Substitutions in a nanobody designed against CutA

The target was the divalent-cation tolerance protein CutA from unclassified Candidatus Omnitrophota.

Target sequence: MRFVCVFTTAPQLTFARKLAGLLIEKKLAACVTLIPSVESHYFWKGKKEKSREVQLIIKTTQKQFKKIERFFKKNHPYEVPELIGLPVLSASKNYSSWILSVLSDD

Starting nanobody, numbered sequentially: EVQLVESGGGLVQAGGSLRLSCAASGSIFSSDITGWYRQAPGKQRVVVASIRSDGTPNYSNSVKGRFTISRDNAKNTVYLQMNSLKPEDTAVYYCWLTEGRYNFYWGQGTQVTVSS

In silico complex, binder last:
């Protein structure tokens, strides 16, 4: 019963939708929320840059994290994608039950 | 900055083949993932195929077994061989390239029309 929010980004909405759909179909996530317009600021090859991206927030369990990592190696459009898991401190009983029921391998 | 130019689209009968090309300019292919997406009239963009710098390909289920993506790093060019074409493959095809973990580029597109 350890829930996590997994964060990753995609370059455009079409890529984010493909990742979200596959994560749900493969039962790697209970829900994937997309924030369609975020701006990332970073250095790349010594040069300050920024990019408009889509943020994915993946609601799942801790035990799915390694599976998501393997899934990204095959399916993510970035070679070195963001992959950060944030622990969920608290979730309501009904929502927790729903997450577990959706990720069950029955 | 990377610029991408697609070519090779056209009209073809169902069951036929086309080969799309995408030339990249002003760029190096180190650590790049490149591929294709398509957009049919009135529909959302759909990722079709990708290929990593080491040549490892990935395909959507709708094209697997019919389409082959390849790259020629010496020419900075990516190809999409489209066999056994169906009317459902009718769309504008765009090549794309990611550079590292943030940078994304795409071309102007090339029209593919498959008649029955």
């Amino acid at each position: 019963m350890r829930f996590v929010c997994v964060f990753t980004t995609a370059p455009q909405l079409t890529f984010a939708r493909k990742l979200a759909g596959l994560l749900i179909e493969k039962k790697l996530a209970a829900c994937v929320t997309l924030i369609p317009s975020v701006e990332s600021h970073y250095f790349w090859k010594g040069k300050k840059e920024k990019s408009r991206e889509v943020q994915l927030i993946i609601k799942t369990t801790q035990k799915q994290f390694k599976k998501i990592e393997r899934f990204f190696k095959k399916n993510h459009p970035y070679e070195v994608p963001e992959l950060i898991g944030l622990p969920v401190l608290s979730a309501s009983k009904n929502y927790s039950s729903w997450i577990l029921s959706v990720l069950s391998d029955d | 900055e990377v610029q991408l130019v697609e070519s090779g689209g056209g009209l073809v009968q169902a069951g036929g083949s086309l080969r799309l090309s995408c030339a990249a300019s002003g760029s190096i292919f180190s650590s790049d993932i490149t591929g294709w997406y398509r957009q049919a009239p009135g529909k959302q963009r759909v990722v079709v195929a990708s290929i990593r710098s080491d040549g490892t390909p990935n395909y959507s289920n709708s094209v697997k077994g019919r389409f082959t993506i390849s790259r020629d790093n010496a020419k900075n060019t990516v190809y999409l061989q489209m066999n056994s074409l169906k009317p459902e493959d009718t769309a504008v095809y765009y090549c794309w390239l990611t550079e590292g973990r943030y940078n994304f580029y795409w071309g102007q597109g090339t029209q593919v029309t498959v008649s029955s």

All structures and binding outcomes described here were predicted by computation, and none was measured.

Step 1 introduced W96I in CDR3, where the tryptophan lay against target F15. The variant was predicted to bind far more weakly and was discarded. No reliable pose emerged, but isoleucine probably could not cover F15 as the broad indole ring had.

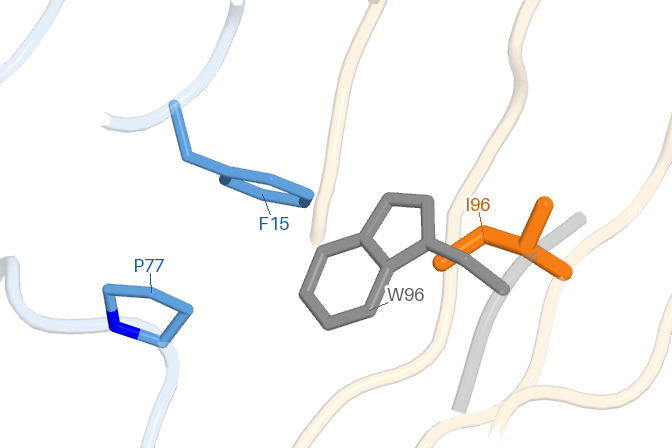
W96I near target F15 and P77, with the old side chain gray, the new one orange and target residues blue. The close-ups each come from a single predicted structure, whose polar contacts are dashed; only those that persist from model to model count as bonds in the text.

Step 2 made E99Q in CDR3, replacing a glutamate salt-bridged to target K45. Predicted binding was essentially unchanged, and the starting design remained the template. Q99 made no stable contact, while binder R52 gained one with target K74, suggesting that the bridge was dispensable.

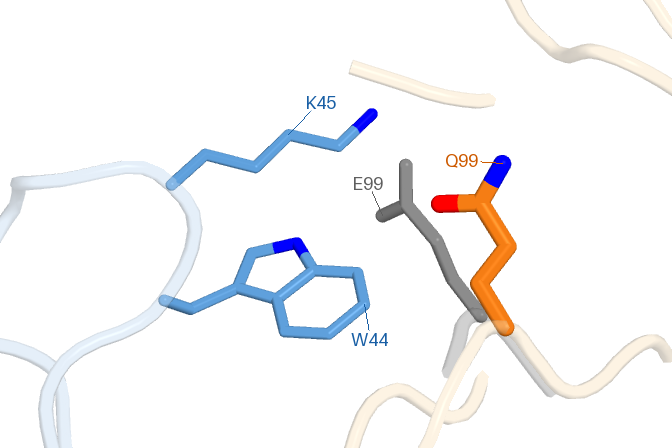
E99Q near target W44 and K45.

Step 3 tested R52Q/Y102E. In CDR2, R52 hydrogen-bonded to the backbone of target K73 and paired with E79; in CDR3, Y102 touched target S40 and Y42 and bonded through its backbone to Y78. The pair was far inferior by the score and could not be placed confidently. Added negative charge near target E53 may have contributed, although neither substitution was tested alone.

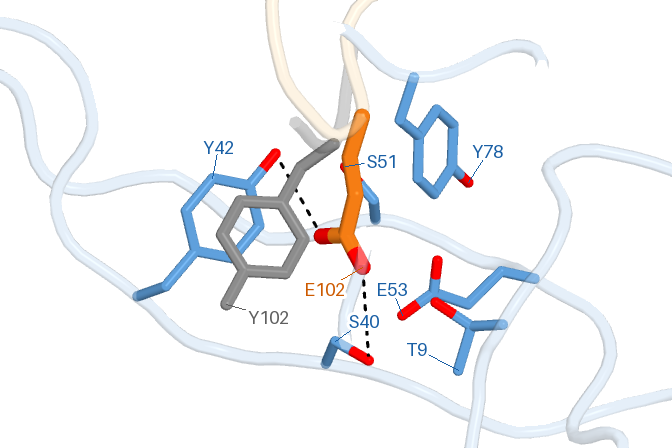
Y102E near target T9, S40, Y42, S51, E53 and Y78.

Step 4 combined I33W/G100Y. I33 in CDR1 rested on target E79, and G100 in CDR3 grazed target W44, Y78, E79 and V80. The change was predicted to weaken binding greatly. The pose was uncertain, and either large ring might have crowded the interface.

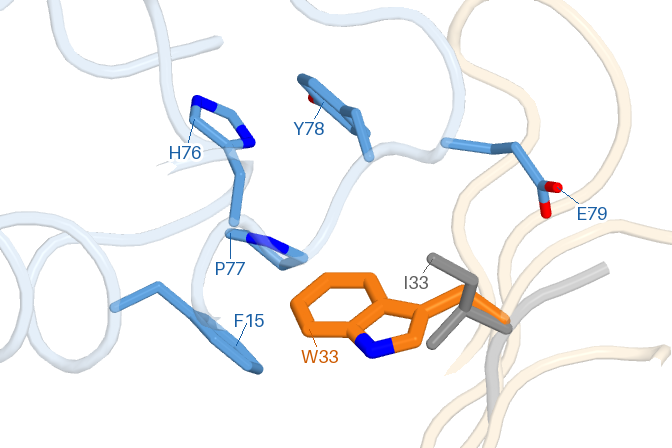
I33W laid onto the template's pose, with target F15, H76, P77, Y78 and E79.

Step 5 made N103K in CDR3, where the asparagine hydrogen-bonded to target Y42. The variant was predicted to bind more tightly and became the template. K103 lay against target W44 and formed a salt bridge with E49, suggesting that lysine's long chain and charged tip suited these neighbors. Binder S53 and E99 gained contacts with target E79 and W44, respectively, while binder R52 lost its salt bridge and N58 its hydrogen bond.

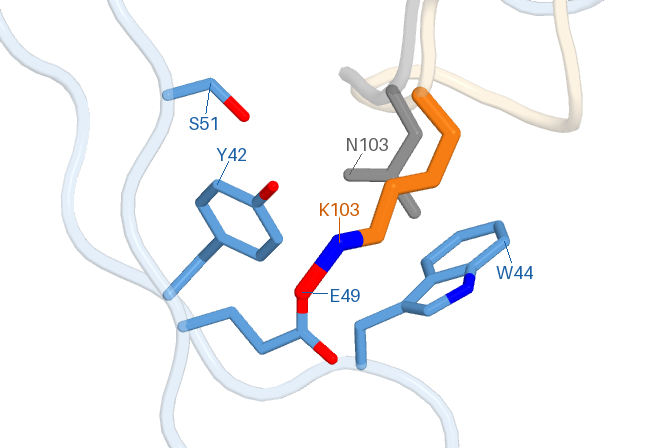
N103K near target Y42, W44, E49 and S51.

Step 6 introduced T98I in CDR3. The threonine touched target P77 and Y78 and hydrogen-bonded to the P77 backbone. The variant was inferior by the score and was dropped. Isoleucine kept the packing but, lacking a hydroxyl, lost the bond, a likely cause. Nearby contacts with target W44 and S40 also disappeared.

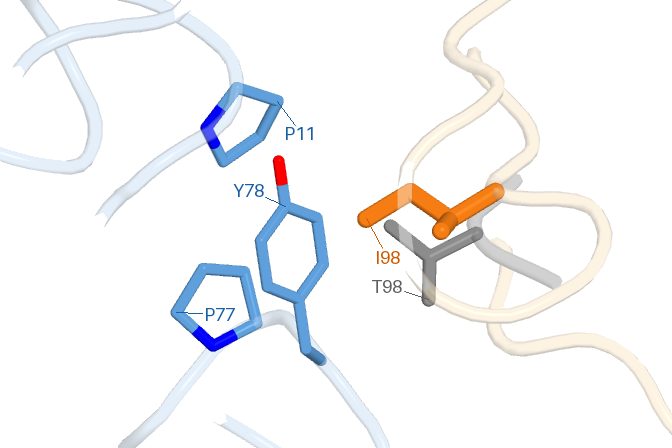
T98I near target P11, P77 and Y78.

Step 7 tested R52K/E99L. Binder R52 bonded to the backbone of target K73 and H76, and E99 touched target W44 and paired with K45. The substitutions were predicted to strengthen binding, and both joined N103K in the template. K52 kept the K73 bond, and L99 stayed against W44, whose ring may favor a nonpolar partner. Binder I33 gained contact with target P77, and binder N58 regained its bond to target K74. Neither substitution could be credited separately.

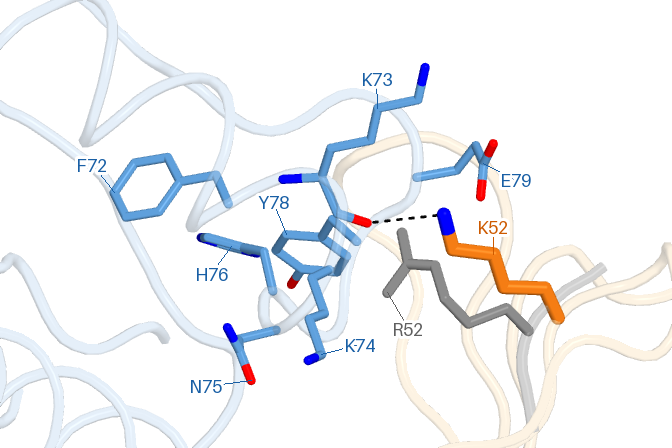
R52K near target F72 to H76, Y78 and E79.

Step 8 combined S30D/R101P. S30 in CDR1 had no persistent contact, and R101 in CDR3 only brushed target E53, Y78 and V80. Predicted binding stayed about the same, so the template was retained. Binder Y102 gained a backbone bond to target Y78, but D30 remained unengaged and P101 made only glancing contacts, which may explain the tolerance.

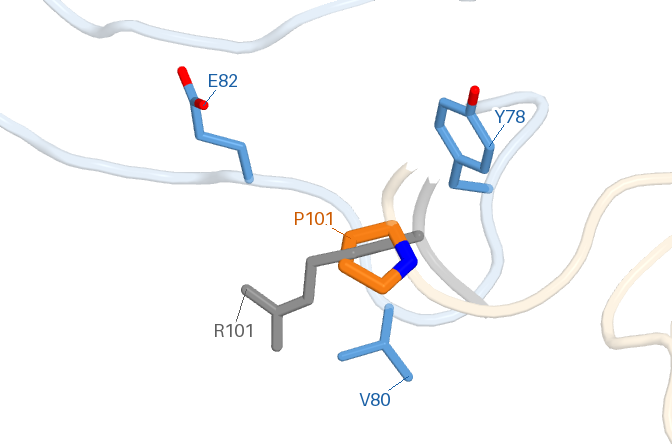
R101P near target Y78, V80 and E82.

Step 9 applied T98I to the current template, in which the threonine bonded to the backbone of target P77 and touched Y78. The variant was predicted to bind much more weakly. It had no dependable pose, consistent with the hydroxyl helping to anchor CDR3.

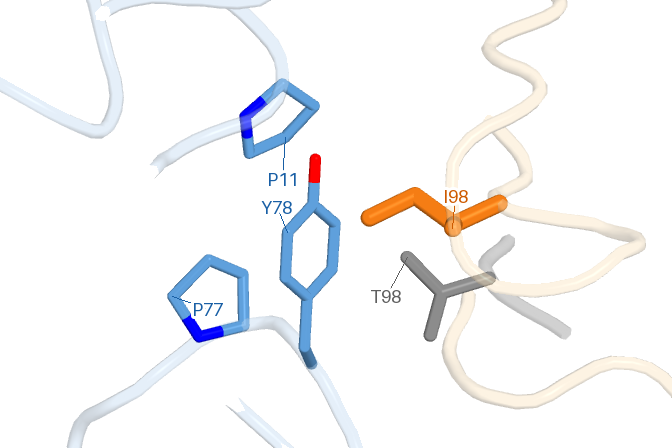
T98I beside target P11, P77 and Y78.

Step 10 tested T98I/R101P, replacing the same threonine and the arginine that skimmed target E53, Y78 and V80. The pair was inferior to the template by the score. I98 touched target P77 and Y78 without a hydrogen bond, while P101 settled against target Y42 and W44. The penalty was milder than for T98I alone, so proline apparently compensated in part.

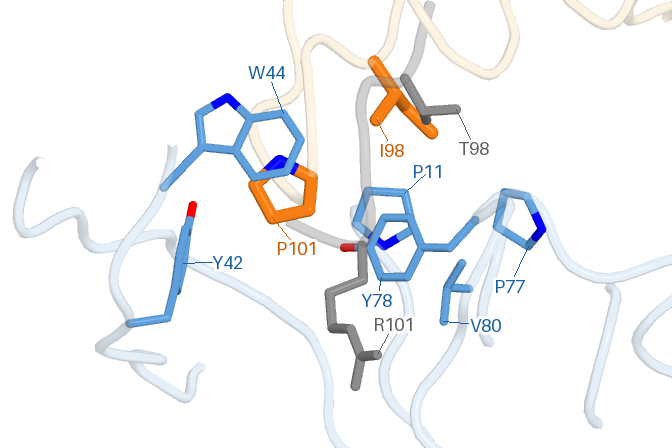
T98I/R101P near target P11, Y42, W44, P77, Y78 and V80.

Step 11 made I33W/Y102K, where I33 contacted target P77, Y78 and E79, and Y102 contacted target Y42. The change was predicted to weaken binding sharply, and no pose could be trusted. I33W had also featured in step 4, hinting that tryptophan was too bulky against this target loop.

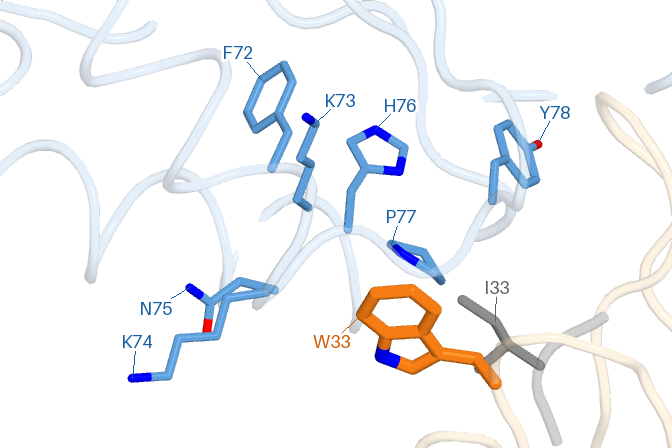
I33W near target F72 to Y78.

Step 12 introduced F104Y in CDR3, where the ring sat against target P11, Q12 and F15. The variant was far inferior by the score. Its placement was unresolved, but the added hydroxyl may have lacked room or a partner in this largely nonpolar patch.

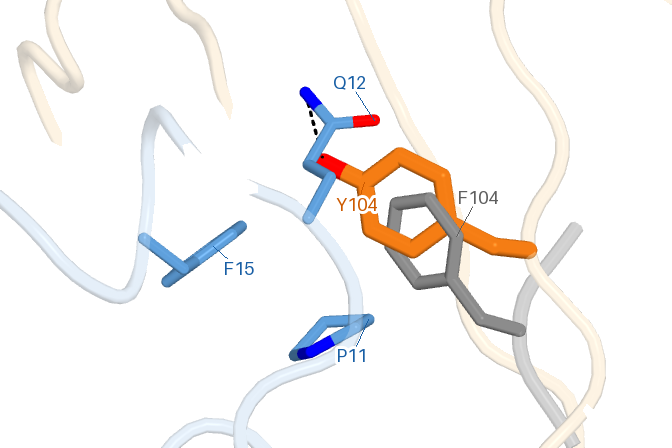
F104Y near target P11, Q12 and F15.

Step 13 made K103P, replacing the lysine that touched target W44 and paired with E49. Much weaker binding was predicted, with no reliable pose. Proline cannot form the salt bridge and may also have distorted the loop.

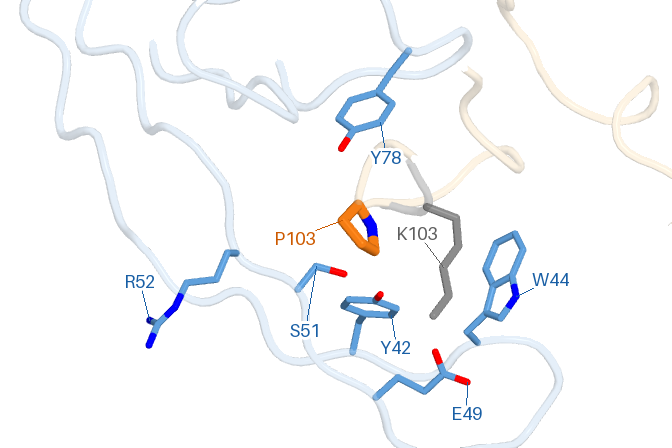
K103P laid onto the template's pose, with target Y42, W44, E49, S51, R52 and Y78.

Step 14 tested W96V at the contact with target F15. The substitution was predicted to weaken binding greatly. The complex was poorly defined, and valine, like isoleucine, was probably too small to replace the indole.

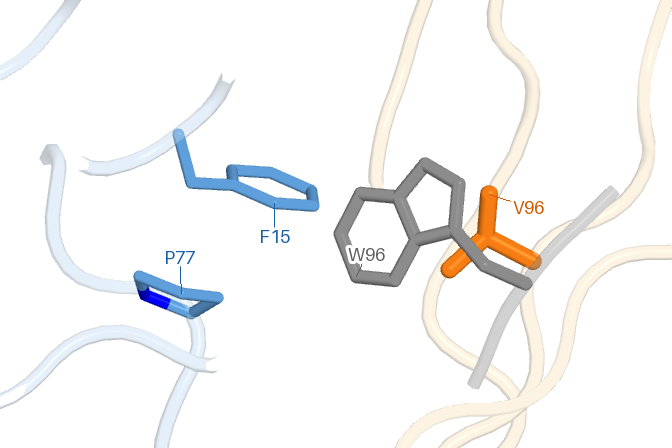
W96V near target F15 and P77.

Step 15 combined N58Y/W96Y. N58 in CDR2 bonded to the backbone of target K74, and W96 covered target F15. The pair was far inferior by the score. Without a credible pose, contacts could not explain the result.

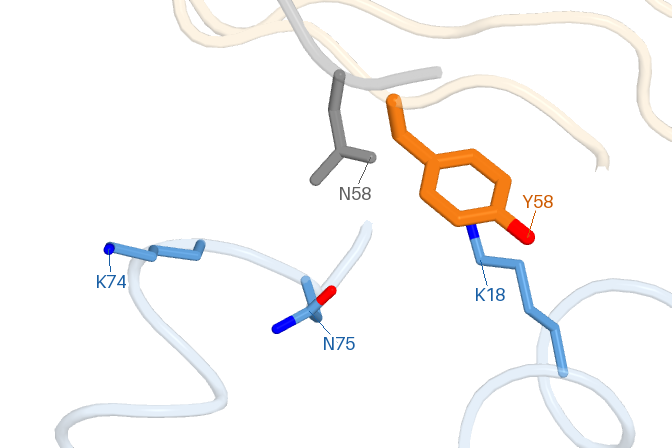
N58Y near target K18, K74 and N75.

Step 16 tested N58D/W96Y at the same contacts with target K74 and F15. The variant was predicted to bind more weakly than the template. D58 formed a salt bridge with target K18 in place of the backbone bond, and Y96 still met F15. Aspartate thus seemed better tolerated than tyrosine at position 58, while the remaining deficit could reflect the lost bond or the smaller ring at 96.

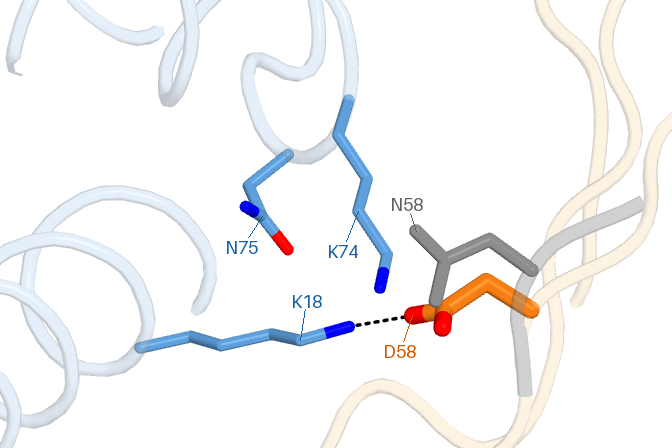
N58D near target K18, K74 and N75.

Step 17 applied W96I to the current template, again replacing the ring against target F15. The variant was far inferior by the score and could not be positioned reliably, reinforcing the inference that this site needs a large aromatic surface.

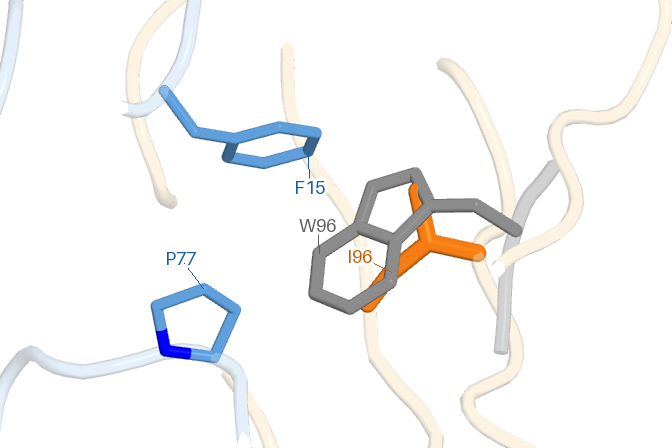
W96I beside target F15 and P77.

Step 18 made R101P/Y102K. R101 lightly touched target E53, Y78 and V80, and Y102 rested on target Y42. The variant was predicted to bind more tightly and became the template. P101 packed against target Y42 and W44. K102 formed salt bridges with target E53 and E82, hydrogen-bonded to T9, bonded through its backbone to S51, and lay along S40, Y42 and Y78. Binder K103 shifted its packing from target W44 to E49. A positive charge in this acidic site plausibly helped, perhaps with proline shaping the loop, but Y102K was never tested alone.

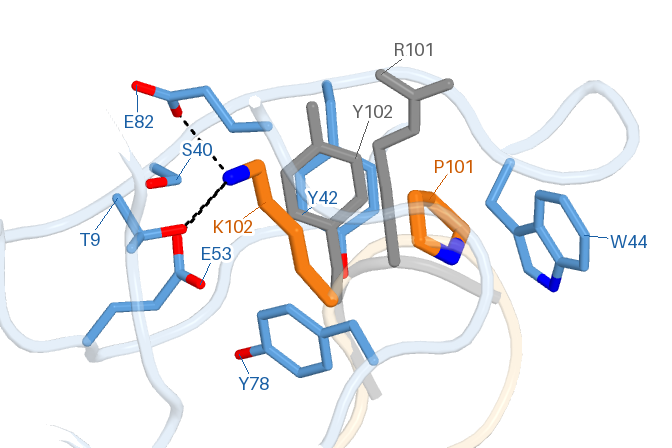
R101P/Y102K near target T9, S40, Y42, W44, E53, Y78 and E82.

Step 19 introduced T98I into this template, where the threonine still bonded to the backbone of target P77 and touched Y78. The substitution was predicted to weaken binding greatly and was discarded. I98 touched both residues without the bond, and binder R45, V47 and W96 lost contacts with target T14, K18 and P77, respectively. The hydroxyl may therefore help seat the wider interface.

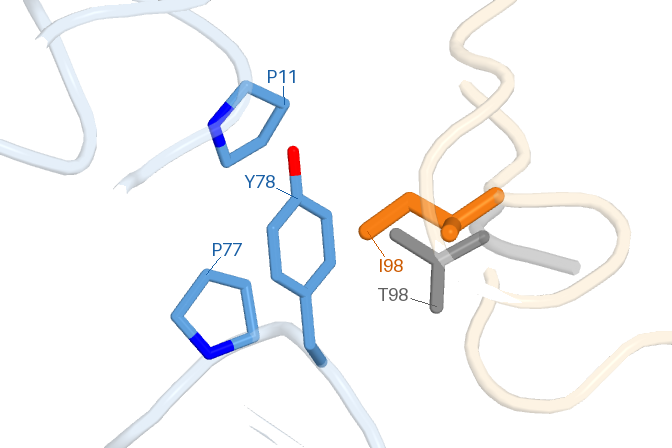
T98I with target P11, P77 and Y78.

The best design came from step 18 and carried R52K/E99L/R101P/Y102K/N103K. It was predicted to bind far more tightly than the starting nanobody, with moderate confidence in the modelled interface.

Final sequence: EVQLVESGGGLVQAGGSLRLSCAASGSIFSSDITGWYRQAPGKQRVVVASIKSDGTPNYSNSVKGRFTISRDNAKNTVYLQMNSLKPEDTAVYYCWLTLGPKKFYWGQGTQVTVSS

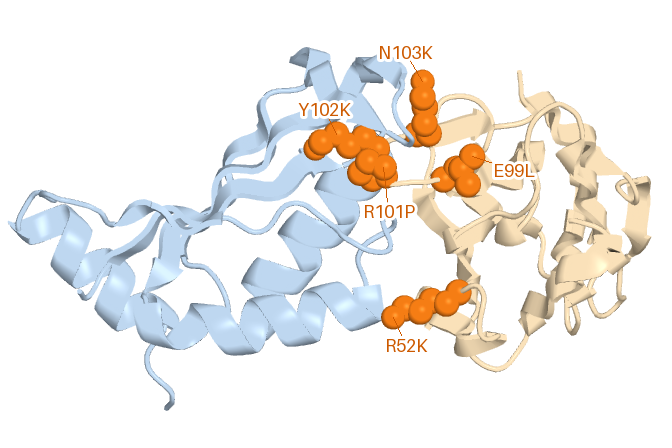
The final complex, with the target pale blue, the binder pale orange and side chains that differ from the start as orange spheres.

The predictions favored an interface carried mainly by CDR3: tryptophan at 96 and phenylalanine at 104 against target F15, threonine at 98 bonding to the backbone of target P77, and lysine at 103 paired with target E49. Proline at 101 against target Y42 and W44 was favored together with lysine at 102 reaching target E53 and E82, as was the pair of lysine at 52 and leucine at 99. Supporting contacts came from binder I33 on target P77 to E79, binder N58 on target K74 and N75, and framework Y37, Q44, R45 and V47 around the target's F15 helix. The predictions argued against smaller aliphatic residues at 96, isoleucine at 98, proline at 103 and tyrosine at 104. Tryptophan at 33, glutamine at 52, tyrosine or aspartate at 58, tyrosine at 96 or 100, and glutamate at 102 appeared only in unfavorable pairs, so the case against each was less certain.